User: The target is a carrier domain-containing protein from a Pyrinomonadaceae bacterium: MGLDIVELFMAFEERFGIEIPDKDASELYTPRRVTDYVWNKVASEGMTREQVAAIVREVIIEERGITDFSDDSHFVDDMNMD

The starting antibody Fv, numbered sequentially along each chain, is: VH: QVQLVQSGAEVKKPGSSVKVSCKASGGSISVSTISWVRQAPGQGLEWMGWIMLLLDQDNYAQKFQGRVIITADESSNTAYMELNSLKSEDTAVYYCAKILQTGIIGGKILHAGIMAIWGQGTMVTVSS VL: DIVLTQTPLSLPVSLGDQASISCRSSQSLLDSNGNNYLHWYLQKPGQSPKLLIYKASNRASGVPDRFSGSGSGTDFTLKISRVEAEDLGVYFCSQSLKPSGITFGAGTKLELK

All structures and binding changes here are computed predictions, not measurements.

Heavy-chain L100 rests against target E62, and the backbone of T102 hydrogen-bonds to target R15, both from CDR-H3. True or false: L100V+T102L is predicted to bind about as well as the parent sequence.

Reply: False; predicted binding is weaker, with no reliable placement on the target. Valine may fall short of E62, but either mutation could be responsible.

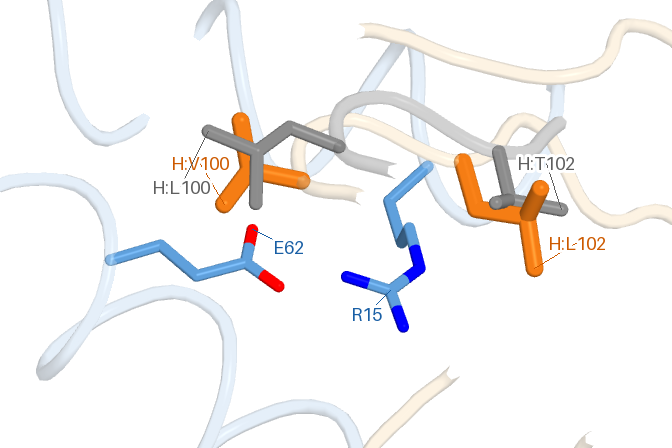
Heavy-chain L100V+T102L near target R15 and E62, with old side chains gray, new ones orange and target residues blue. Each close-up shows one of several predicted models, with close polar atoms joined by dashes; the discussion ignores those that don't recur across predictions.

User: Light-chain K55, in CDR-L2, forms a salt bridge with target E14. Is K55R predicted to be affinity-enhancing, affinity-reducing or neutral?

Reply: Affinity-reducing, with an uncertain pose. The charge is preserved, so arginine's broader tip may fit less well.

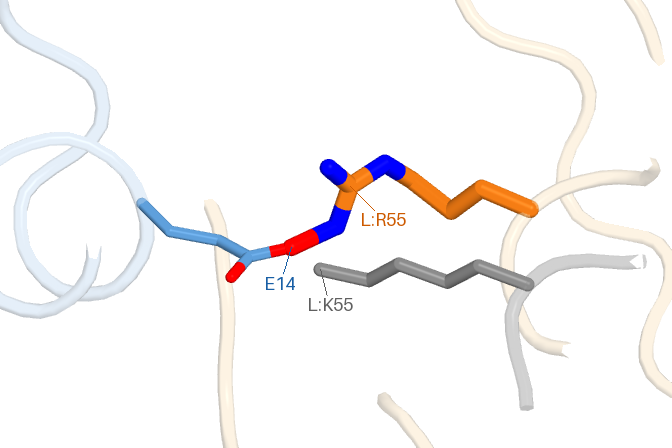
Light-chain K55R beside target E14.

User: Heavy-chain G106, in CDR-H3, makes a backbone hydrogen bond to target E45. Does G106S raise predicted binding?

Reply: It doesn't; it lowers it, and no convincing complex emerges. The loop may need glycine's small size or backbone freedom.

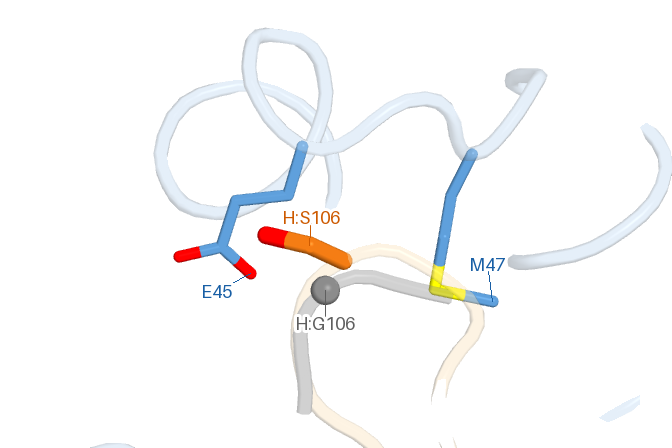
Heavy-chain G106S overlaid on the parent pose, near target E45 and M47.

User: Heavy-chain V31, in CDR-H1, lies against target A54 and E58. What is expected of V31W+G106R, which also replaces that glycine?

Reply: Probably diminished binding, with no dependable pose. Both mutations add bulk, and either could crowd the interface.

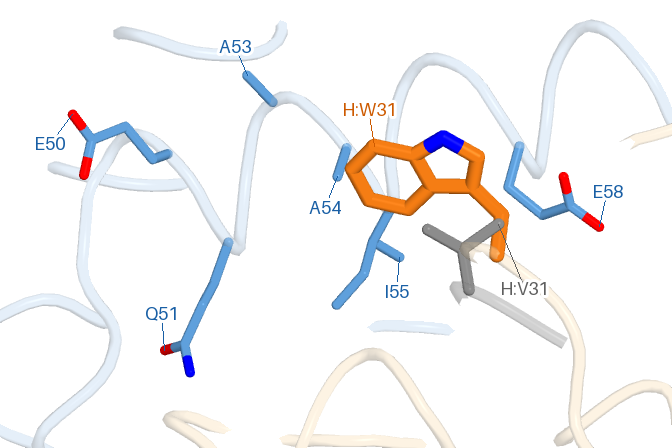
Heavy-chain V31W overlaid on the parent pose, near target E50, Q51, A53, A54, I55 and E58.

User: Heavy-chain K98, in CDR-H3, forms salt bridges with target E58 and E62. Which is predicted to bind more tightly, K98N or the parent sequence?

Reply: The parent sequence. The mutant's placement is unclear, and short, neutral asparagine presumably cannot replace lysine against this acidic helix.

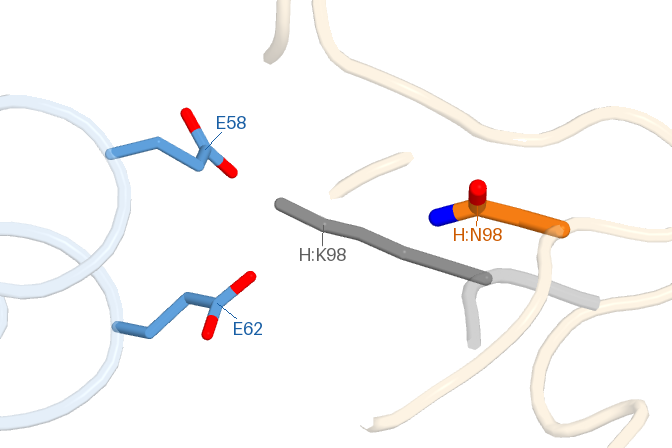
Heavy-chain K98N with target E58 and E62.

User: Heavy-chain I104, in CDR-H3, pairs backbones with target R15 and contacts M47, while light-chain N35, in CDR-L1, grazes target E14. True or false: heavy-chain I104Q + light-chain N35S leaves predicted binding about the same.

Reply: False; it falls, and the pose is unreliable. Polar glutamine may suit the methionine poorly, though N35S could contribute.

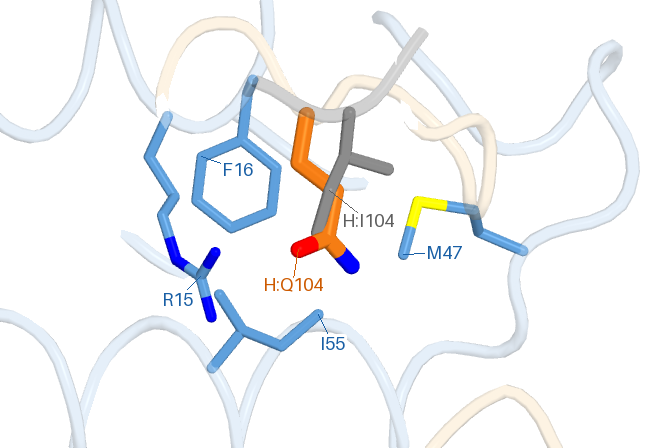
Heavy-chain I104Q overlaid on the parent pose, near target R15, F16, M47 and I55.

User: Heavy-chain L54, in CDR-H2, covers target Q51, A54 and I55, with a backbone hydrogen bond to Q51. Heavy-chain Q101, in CDR-H3, just brushes target E62. How would you classify L54Q+Q101A?

Reply: As affinity-reducing in the prediction, with no clear docking. Losing leucine from a largely nonpolar patch is a plausible cause, but it is not isolated.

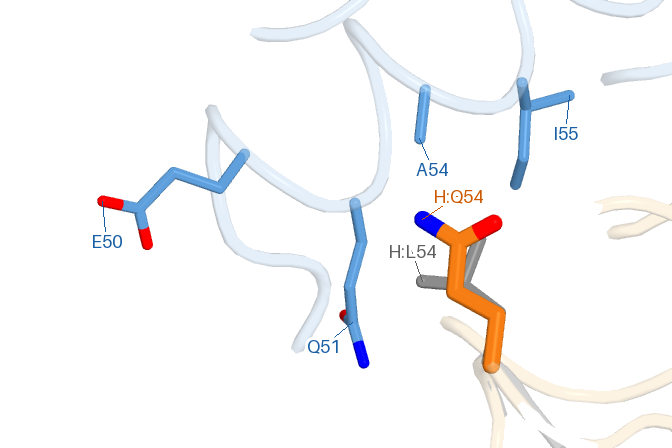
Heavy-chain L54Q overlaid on the parent pose, near target E50, Q51, A54 and I55.

User: Heavy-chain L100 leans on target E62, which Q101 only skims. Does L100R+Q101I raise predicted binding?

Reply: It does, and this mutant becomes the parent sequence. R100 forms salt bridges with target E14 and E63, while I101 lies against target R15 and hydrogen-bonds to it through its backbone. Charge pairing and added packing may both help.

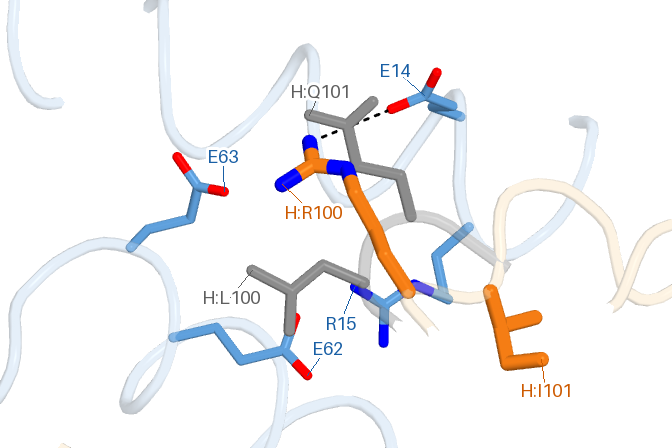
Heavy-chain L100R+Q101I among target E14, R15, E62 and E63.

User: Heavy-chain I104 now touches target I55 as well as M47, and keeps its backbone bond to R15. What is the expected outcome of I104D?

Reply: Probably much weaker binding, without a credible pose. Putting a charge against nonpolar residues is likely costly. Together with the earlier glutamine mutant, this suggests a hydrophobic side chain belongs here.

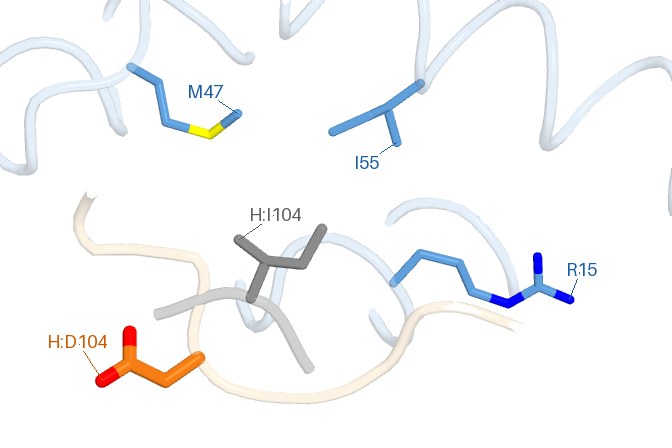
Heavy-chain I104D near target R15, M47 and I55.

User: Heavy-chain G103, in CDR-H3, makes slight contact with target E14 and R15. Which is predicted to bind more tightly, G103Q or the parent sequence?

Reply: G103Q, which is carried forward. Glutamine hydrogen-bonds to the backbone of target E14. That bond seems to outweigh losing the heavy-chain K98 salt bridge to target E62 and the I101 packing on target R15.

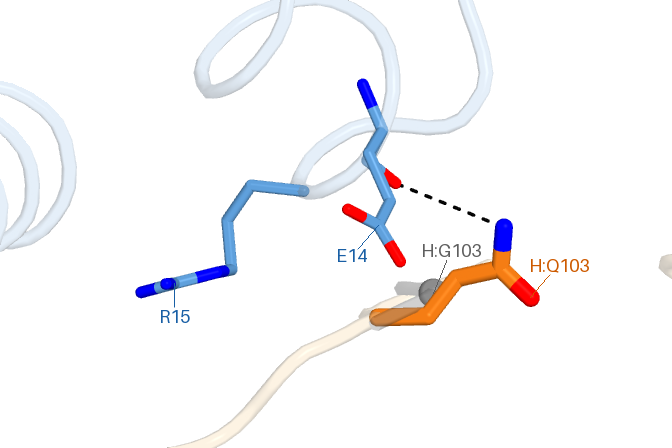
Heavy-chain G103Q beside target E14 and R15.

User: Heavy-chain D58, in CDR-H2, has no consistent target contact, and T102 now only grazes target E14 and R15. True or false: D58E+T102G is predicted to bind about as well as the parent sequence.

Reply: False; it is predicted to bind better, and both mutations are kept. Neither position gains a contact, but heavy-chain R100 and I101 settle against target E62 and R15 respectively, while R100 loses its salt bridge to target E63. Glycine may let the loop adjust, though neither mutation can be credited alone.

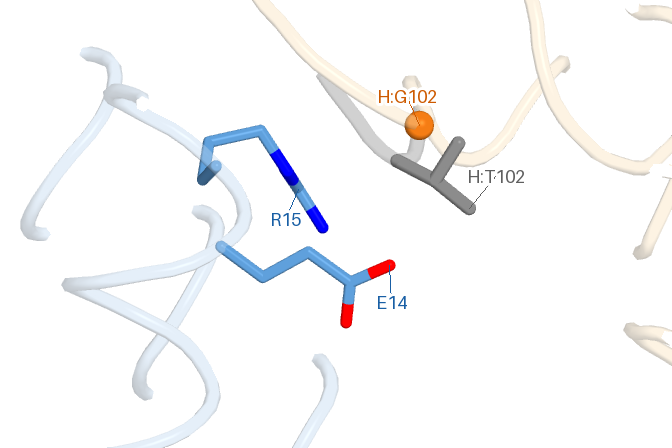
Heavy-chain T102G near target E14 and R15.

User: Heavy-chain V31 sits against target E58, and the G106 backbone bonds to target E45. Is V31E+G106L expected to enhance affinity, reduce it or leave it alone?

Reply: To reduce it sharply, with no trustworthy pose. The new glutamate may repel target E58, and leucine removes a glycine that even serine replaced poorly.

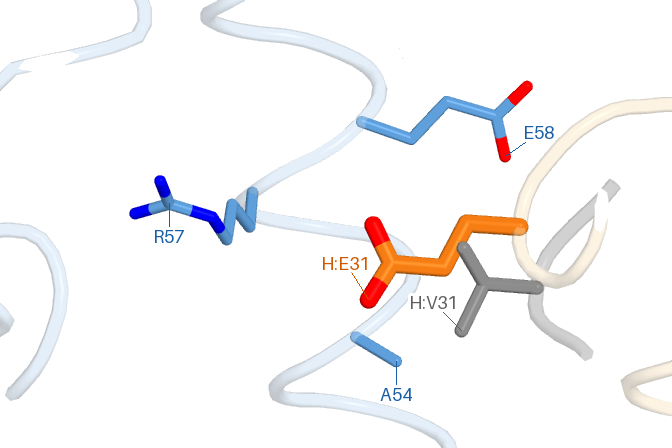
Heavy-chain V31E near target A54, R57 and E58.

User: Heavy-chain R100 rests on target E62. Does R100H raise predicted binding?

Reply: It doesn't; it lowers it. Histidine still touches E62, so the contacts leave this unexplained. Arginine's reach and positive charge may better suit the acidic surroundings.

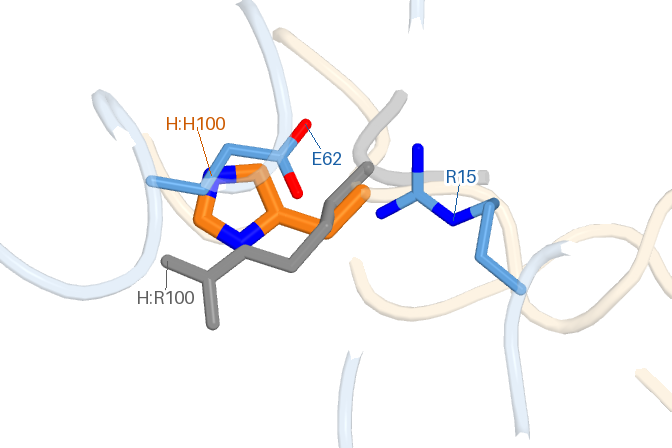
Heavy-chain R100H with target R15 and E62.

User: Heavy-chain G102 lightly touches target E14 and R15, while Q103 bonds to the target E14 backbone and contacts G17. What is expected of G102D+Q103S?

Reply: Probably diminished binding. Yet D102 gains a salt bridge, a backbone hydrogen bond and packing with target R15. S103 keeps the E14 bond, and heavy-chain I105 takes over the G17 contact. These contacts don't account for the decline; losing glycine's flexibility or glutamine's length might.

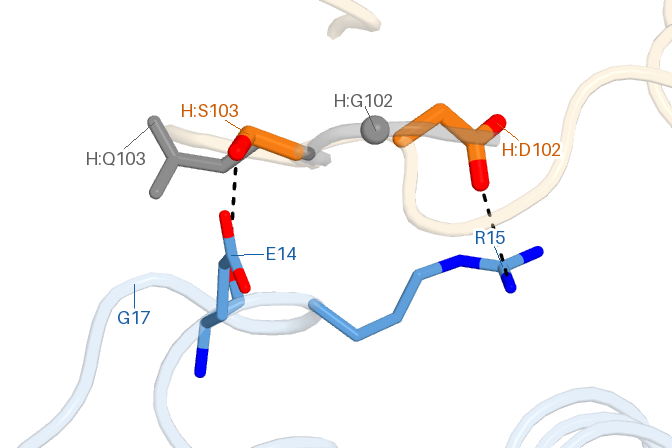
Heavy-chain G102D+Q103S near target E14, R15 and G17.

User: Heavy-chain L54 still covers target Q51, A54 and I55, and light-chain N35 now hydrogen-bonds to target E14. Which has the stronger predicted binding, heavy-chain L54M + light-chain N35W or the parent sequence?

Reply: The parent sequence. Methionine keeps leucine's contacts, whereas tryptophan lies against E14 without the hydrogen bond. That lost bond is a plausible cause, although methionine may also fit less well.

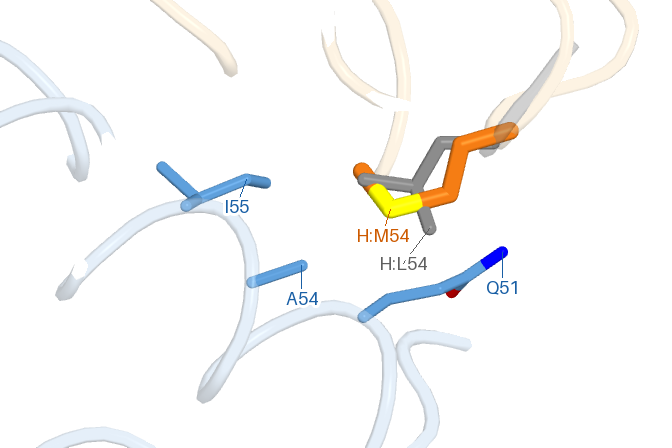
Heavy-chain L54M against target Q51, A54 and I55.

User: Heavy-chain Q103 bonds to the target E14 backbone and touches G17. True or false: reverting it with Q103G leaves predicted binding about equal.

Reply: False; it weakens. Glycine only brushes target E14 and R15, and heavy-chain V31 loses its packing on target E58. Heavy-chain R100 regains target E63 but nears the like-charged R15. Glutamine beats glycine in both backgrounds, which supports a role for its hydrogen bond.

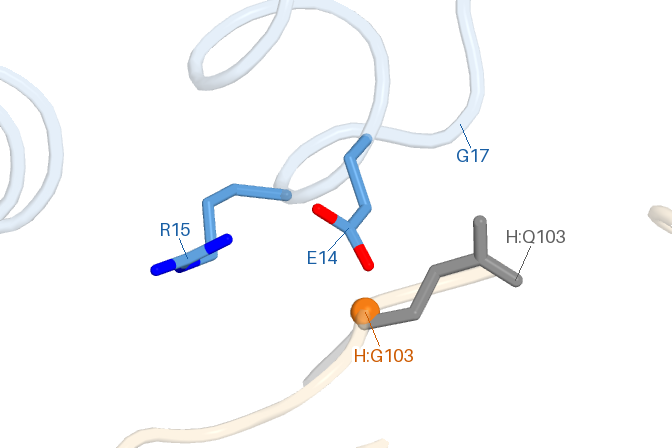
Heavy-chain Q103G near target E14, R15 and G17.

User: Heavy-chain M115, in CDR-H3, has no regular contact with the target. How would you classify M115F?

Reply: As affinity-enhancing in the prediction, so it is kept. Phenylalanine makes no steady contact either, but heavy-chain I101 now packs against target E58, and R100 recovers its salt bridge to target E63 despite approaching R15. The effect is probably indirect, perhaps through the loop's shape.

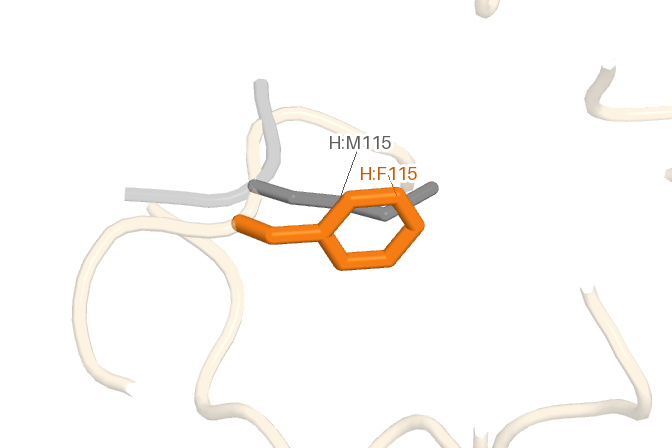
Heavy-chain M115F, with no target residue close enough to be drawn.

User: Which design is best overall, and what does this target want from a binder?

Reply: The best carries heavy-chain D58E+L100R+Q101I+T102G+G103Q+M115F. It is predicted to bind far better than the starting antibody, with moderate confidence in the interface.

Its sequence is: VH: QVQLVQSGAEVKKPGSSVKVSCKASGGSISVSTISWVRQAPGQGLEWMGWIMLLLDQENYAQKFQGRVIITADESSNTAYMELNSLKSEDTAVYYCAKIRIGQIIGGKILHAGIFAIWGQGTMVTVSS VL: DIVLTQTPLSLPVSLGDQASISCRSSQSLLDSNGNNYLHWYLQKPGQSPKLLIYKASNRASGVPDRFSGSGSGTDFTLKISRVEAEDLGVYFCSQSLKPSGITFGAGTKLELK

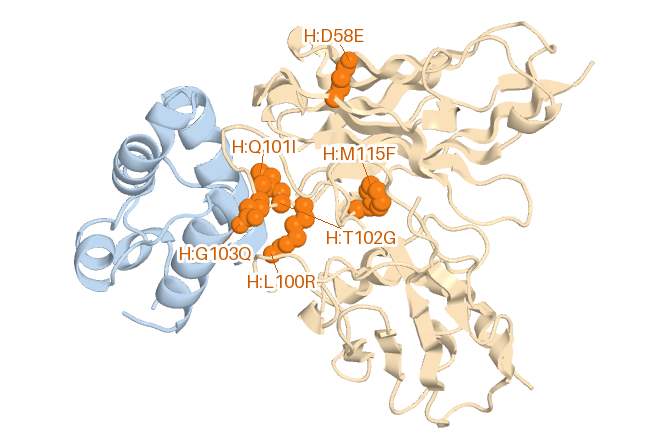
The final complex, with the target pale blue, the binder pale orange and side chains that differ from the start as orange spheres.

The predictions favor positive and polar groups facing the target's glutamates: heavy-chain K98 at E58, heavy-chain R100 at E62 and E63, and light-chain K55 and N35 at E14. They also favor heavy-chain Q103 reaching the target's E14 backbone.

Hydrophobic side chains appear to carry the rest. Heavy-chain V31 and L54 cover the target helix from Q51 to E58, I101 lies against target E58 and E62, and I104 meets target M47 and I55 while its backbone bonds to R15. Heavy-chain glycine is preferred at 106 and, less certainly, at 102, and F115 seems to help indirectly.

The predictions argue against replacing heavy-chain G106, removing the charge at heavy-chain 98 or 100, swapping light-chain K55 for arginine, and above all placing an acid at heavy-chain 104. Paired mutations give weaker grounds for avoiding bulk or negative charge at heavy-chain 31 and polarity at heavy-chain 54.